A minibinder for a bacterial thioredoxin family protein

The binder covers a largely charged surface of helices and loops on its target, a bacterial thioredoxin family protein. The patch includes an exposed tryptophan, several acidic side chains and a scattering of arginines and lysines.

Target sequence: MTNLETYFKNSQPLNEYIDGMKTNQDTVLSIYQSFELPEDDSRIKKIKEMNYSKVLVITEDWCGDAMMNLPILKHISEALNLEVRVFHRDDDTKLIDQYLTNGKSRAIPIFVFLNDQFEQETVWGPRANEVQKFVTDVRADKLPSKDHPDYADLEKETHLVISNRYKTDASFWKAVYNSILNKLENK

Starting binder, 89 residues: QSLSSSPEAVAKYVSNLKEAIALLRAGNNSPAAKAFIEILEKLLADAKAGDTSGVEEFIEEFKEKMQSEEDEENDEVAILFRRAIRIIQ

Predicted complex (target, then binder):
Amino acid sequence: MTNLETYFKNSQPLNEYIDGMKTNQDTVLSIYQSFELPEDDSRIKKIKEMNYSKVLVITEDWCGDAMMNLPILKHISEALNLEVRVFHRDDDTKLIDQYLTNGKSRAIPIFVFLNDQFEQETVWGPRANEVQKFVTDVRADKLPSKDHPDYADLEKETHLVISNRYKTDASFWKAVYNSILNKLENK
Amino acid sequence: QSLSSSPEAVAKYVSNLKEAIALLRAGNNSPAAKAFIEILEKLLADAKAGDTSGVEEFIEEFKEKMQSEEDEENDEVAILFRRAIRIIQ
């Protein structure tokens, strides 16, 4: 139980993390400023009555999913009055290894929602299902097998397509918002 | 062309490069880590002479690679390199 408390207390407050970002900071701020929190969402009031207090974020600033999802979490945390702290995944991989995606992948971002006793209540990440479907479909459409001579170039192009969609598509931002609230509500 | 950097930029990069080199030396003895340290030691010497442009160029090239390539999430050497770049920035 002190494991998550120790990680959280050694993690960086969200606003300090964002201020210190060296990659994707401009986009995180742009999405945060552009995203409009839905008015009168009844899930907000319901979730505020639950026992959430804190969020431990496992991420890195170069990650495209984190670039899109972190500003949405920032809005949610402000609406729910949650204390958010950020842990750099690569600083200690023993933390992310507790939250492997599909039992294998150190995918980020991971949002670990905690109560006042630093106990895990629920976990969200790294992607909303709609966003995951888009990523899967684009990769299936564009990427050849890994031994194809053009693989590296096509992977770069695919990454740019996905990243540009994340930066500009408010329907994805809303999908992330709904996915996180539904996860918190259905604990 | 070499440009003189501000005293603040020089002090930052000199301090951060020393820390990053120490991390790499403590973390891994592989040929890749040694080659990376050699690059950083050259950048450190340049920064001490007042030229941080090579540091800035190296960071930007590495960041572009990280954003355009698959994450090597299980490679201990890649993990150390990403940590080192974060320290330098």

Nothing here is measured experimentally: structures and binding effects alike are computational predictions. Each round mutates the running best, initially the starting binder. Residues belong to the binder unless identified as the target's.

1. Problem: E70, in helix 3, forms a salt bridge with target K146. In helix 4, I79 rests against target D90, and R83 pairs with target D91. Would E70->K, I79->H and R83->Y help or hurt the interaction? Solution: Hurt, and badly, the prediction says. The binder cannot be placed reliably. Losing salt bridges on both helices is a plausible cause, but no single mutation can be blamed.

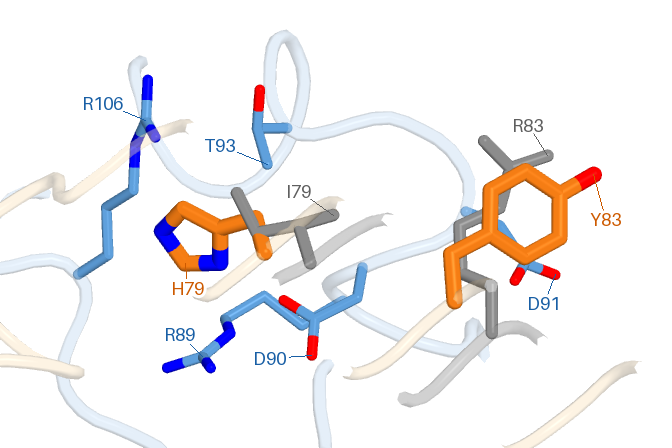
I79->H and R83->Y near target R89, D90 and D91, with old side chains gray, new ones orange and target residues blue. The close-ups each come from a single predicted structure, whose polar contacts are dashed; the text counts only contacts that most of the models share.

2. Problem: I79 lies against target D90. Would I79->M alone likely compromise the binder's hold? Solution: Yes, the predicted hold weakens. Methionine still meets target D90, while the nearby loop trades contacts: E73 leaves target S105 and R106, and E76 pairs with that arginine. The contacts do not clearly explain the loss, though a long, flexible side chain may fit less well.

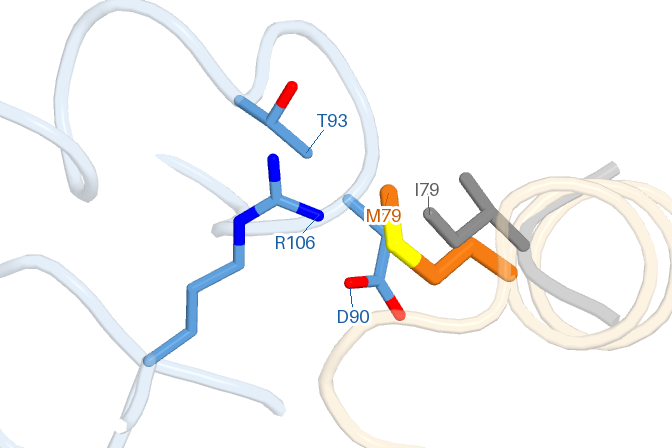
I79->M beside target D90, T93 and R106.

3. Problem: In helix 3, M66 touches target W62, Q67 hydrogen-bonds to target N24 and H159, and S68 meets target K156. Is the M66->Q, Q67->M, S68->D variant a weaker or stronger partner? Solution: Apparently neither, as computed. The binder shifts, with Q66 still on target W62, M67 against target E155, and D68 only grazing the surface. New contacts, including a salt bridge from E70 to target R127, may offset the lost hydrogen bonds. The mutations are not kept.

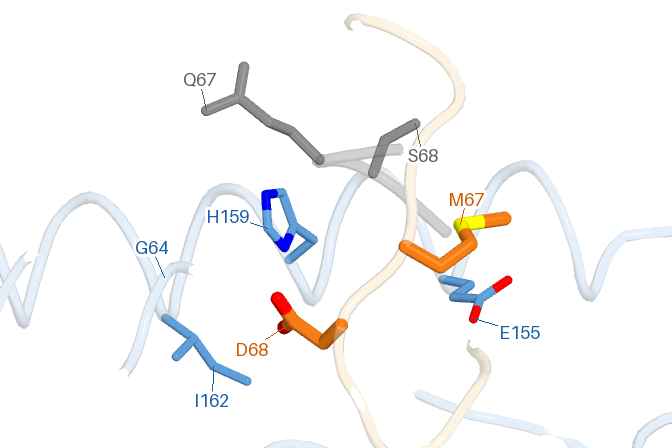
Q67->M and S68->D near target G64, E155 and H159, with the old binder laid onto the new pose.

4. Problem: R86, in helix 4, forms salt bridges with target E60 and D91 and leans on target H88. Would R86->N help or hurt? Solution: Hurt, by a large predicted margin. No trustworthy bound arrangement emerges. Short, neutral asparagine presumably cannot replace a positive group reaching both acids.

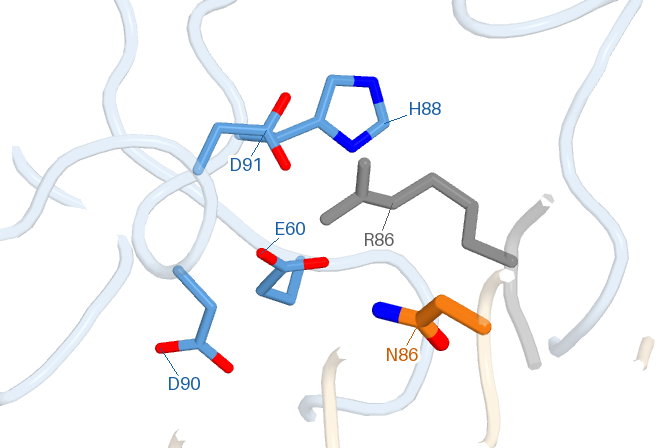
R86->N among target E60, H88, D90 and D91.

5. Problem: Would R86->V, putting a hydrophobic side chain by target E60, H88 and D91, likely compromise the hold? Solution: Yes, severely, according to the prediction. Again the complex is uncertain. With polar and hydrophobic replacements both failing, arginine's charge and reach are probably what matter.

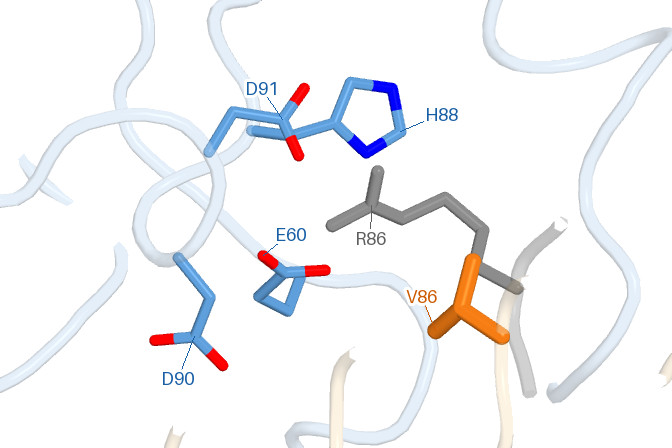
R86->V among target E60, H88, D90 and D91.

6. Problem: In helix 3, K63 hydrogen-bonds to the backbone of target K22, while D71 touches target W62 and pairs with target R89. R86 bridges target E60 and D91. Is the K63->E, D71->I, R86->D variant a weaker or stronger partner? Solution: Far weaker, it appears from the modelling, which finds no dependable placement. D86 would probably repel the target's acids, although the other mutations may add damage.

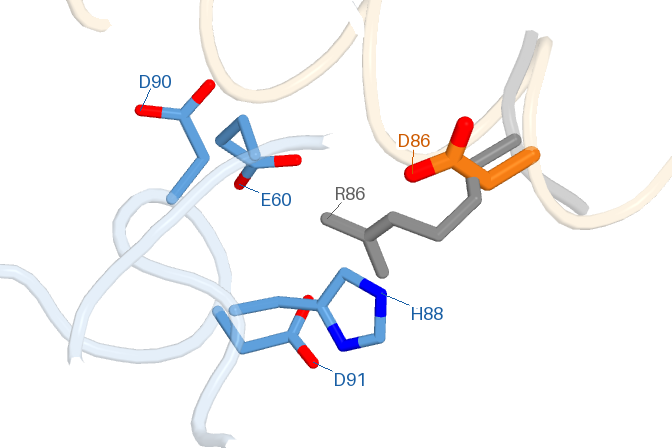
R86->D near target E60, H88 and D91, with the variant laid onto the earlier design's pose.

7. Problem: Would I79->V, shortening the side chain next to target D90, help or hurt? Solution: Neither, really, in predicted binding. Valine touches target D90 and T93. E73 loses the same contacts as in round 2, so that loss alone hardly explains methionine's result. The position may prefer the compact, branched shape that valine and isoleucine share. I79 stays.

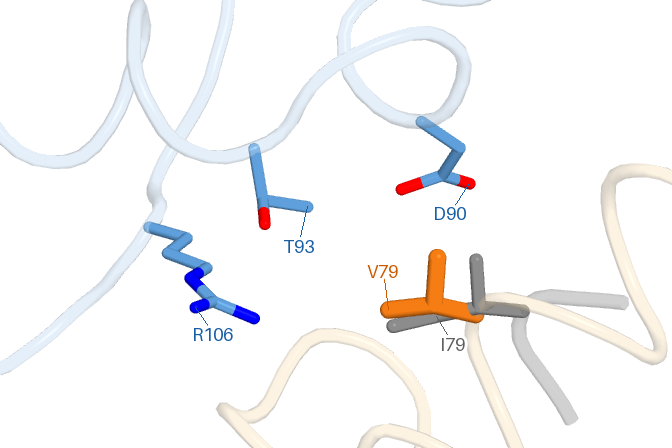
I79->V beside target D90, T93 and R106.

8. Problem: S68 touches target K156. Would S68->L likely compromise the hold? Solution: Unlikely; the hold is predicted to tighten. Leucine lies across target E155, K156 and H159, and Q67 now meets target W62. Even charged and polar residues offer carbon chains and ring faces, which leucine probably covers better than serine or aspartate. This becomes the running best.

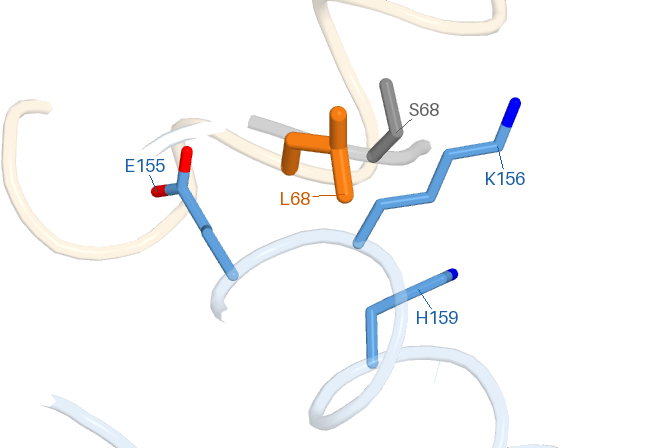
S68->L beside target E155, K156 and H159.

9. Problem: E70 now hydrogen-bonds to the backbone of target G64 and sits near target D65. Is the E70->G variant a weaker or stronger partner? Solution: Stronger, the computation suggests. The glycine backbone hydrogen-bonds to target R89. Removing the side chain may relieve repulsion from target D65 and allow a closer approach. G70 joins L68 in the running best.

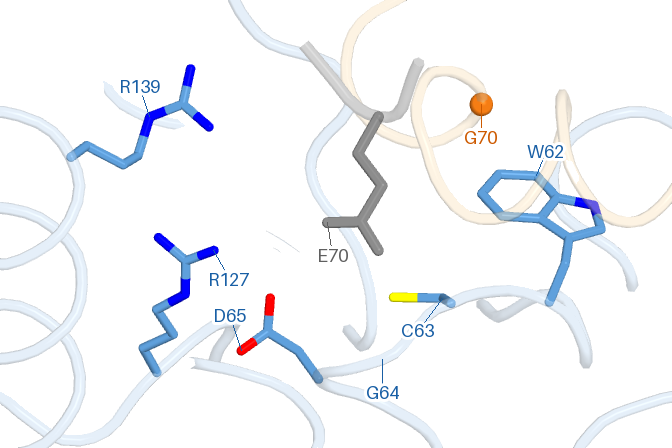
E70->G near target W62, G64, D65 and R139.

10. Problem: Q67 contacts target T23 and W62, the G70 backbone bonds to target R89, and E72 brushes target R139. Would Q67->F, G70->E and E72->W help or hurt? Solution: Hurt, with a large predicted loss. F67 stays against target W62, but neither E70 nor W72 finds a lasting partner, and K63 loses its bond to target K22. Undoing round 9 probably contributes, though the effects cannot be separated.

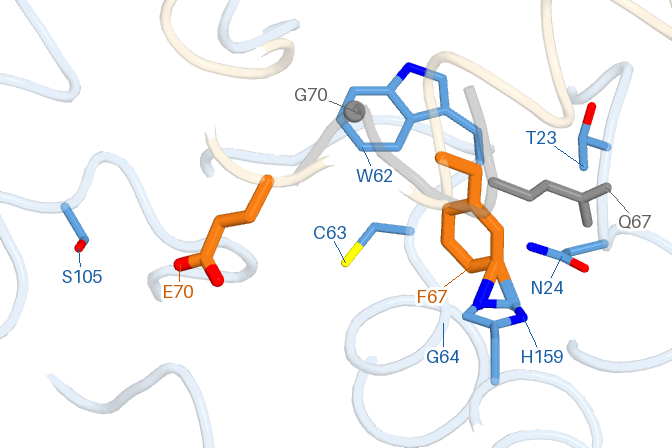
Q67->F and G70->E near target T23, W62 and G64.

11. Problem: A9, in helix 1, makes no regular contact. Q67 meets target T23 and W62, and L68 covers target K156 and H159. Would A9->K, Q67->M and L68->S likely compromise the hold? Solution: Yes, a weaker hold is expected. M67 moves to target H159, S68 only skims target E155, and G70 loses its bond to target R89. Giving up leucine is a likely contributor, judging by round 8.

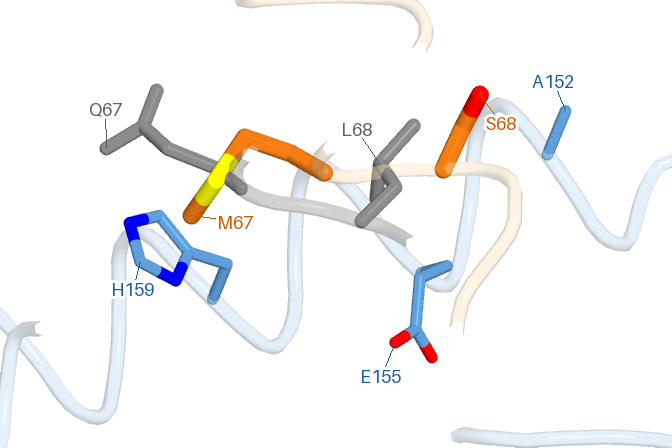
Q67->M and L68->S near target A152, E155 and H159, with the old binder laid onto the new pose.

12. Problem: M66 and R82 both press against target W62, R82 also pairs with target D90, and E72 grazes target R139. Is the M66->Y, E72->R, R82->A variant a weaker or stronger partner? Solution: Much weaker, by prediction, with no convincing docked position. Alanine cannot supply the salt bridge, tyrosine may crowd the tryptophan, and R72 may repel target R139. Any of these could be responsible.

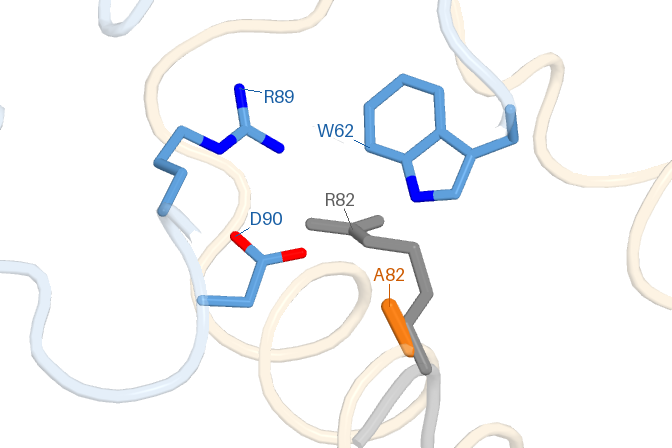
R82->A beside target W62, R89 and D90.

13. Problem: N74, in the loop between helices 3 and 4, lies against target R106. Would N74->D help or hurt? Solution: Neither, really, as modelled. Aspartate keeps the contact and adds a backbone hydrogen bond to target R106. No salt bridge appears, perhaps explaining why the charge adds little. The running best is unchanged.

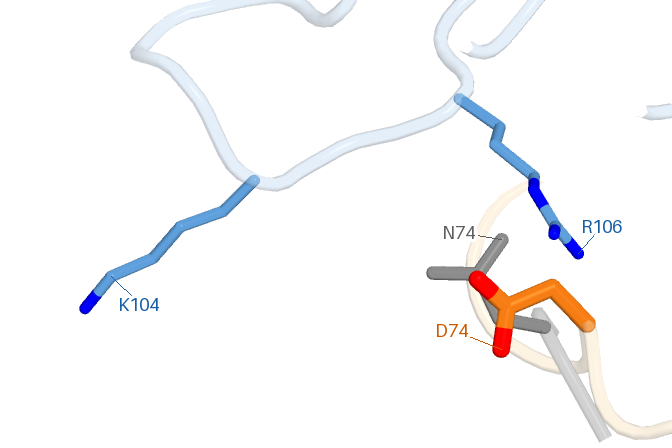
N74->D beside target K104 and R106.

14. Problem: G54, in helix 3, has no consistent target partner. Would G54->N likely compromise the hold? Solution: Unlikely; the predicted hold stays about the same. Asparagine finds no partner either, presumably because this position lies outside the interface. It is not carried forward.

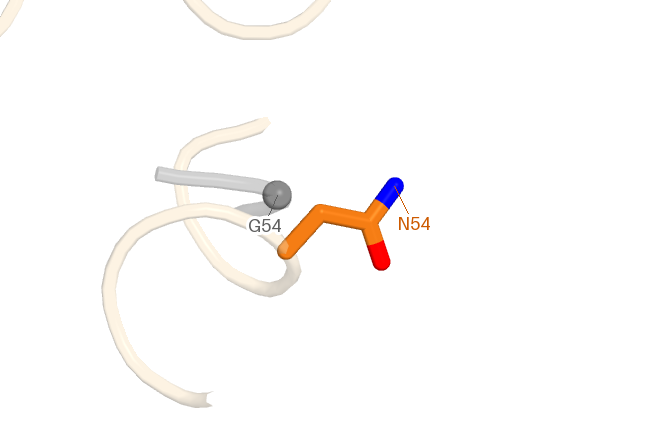
G54->N, with no target residue close enough to draw.

15. Problem: A78, in helix 4, makes no lasting target contact. Is the A78->S variant a weaker or stronger partner? Solution: Apparently neither, in the computed comparison. Serine also stays clear of the target, so its hydroxyl probably has nothing to offer. A78 remains.

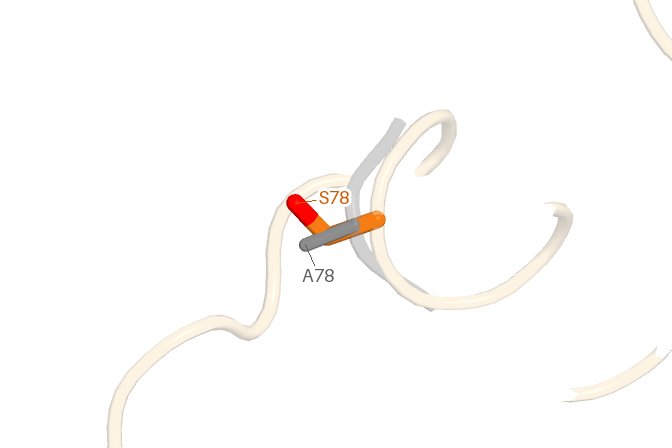
A78->S, with no target residue near enough to show.

16. Problem: In the loop, E73 lightly touches target R89 and N74 rests on target R106. F81, in helix 4, has no regular target partner. Would E73->D, N74->D and F81->Q help or hurt? Solution: Help, the prediction says. D73 and Q81 make no persistent contact, D74 only brushes target R106, and R83 settles against target D91. These contacts do not readily explain the gain. N74->D alone changes little, which points to the other mutations or the combination. All three are kept.

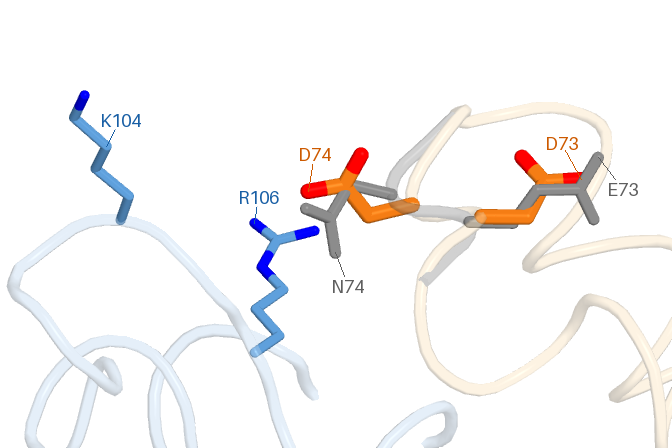
N74->D and E73->D near target K104 and R106.

The overall best is the round 16 design, carrying S68->L, E70->G, E73->D, N74->D and F81->Q. It is predicted to be a far better binder than the start.

Final sequence: QSLSSSPEAVAKYVSNLKEAIALLRAGNNSPAAKAFIEILEKLLADAKAGDTSGVEEFIEEFKEKMQLEGDEDDDEVAILQRRAIRIIQ

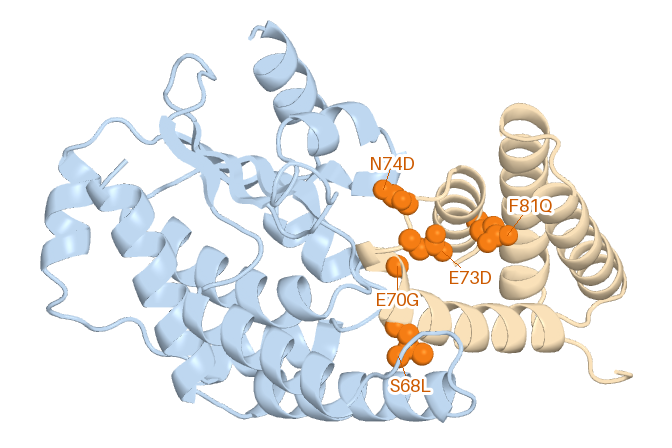
The final complex, with the target pale blue, the binder pale orange and side chains that differ from the start as orange spheres.

The predictions favor long, positive side chains on helix 4, facing target E60, D90 and D91. The evidence is clearest for R86; R82 and R83 also form salt bridges but are only mutated alongside other residues. Position 79 suits isoleucine or valine rather than methionine.

On helix 3, they favor leucine at 68, across target E155, K156 and H159, and glycine at 70, with its backbone bonded to target R89. In the final model, M66 and Q67 cover target W62, K63 bonds to target K22, and D71 and E72 pair with target R89 and R139, respectively. D73, D74 and Q81 are favored as a set. The predictions argue against a short, neutral or acidic residue at 86, a return to serine at 68, and a glutamate at 70 beside target D65.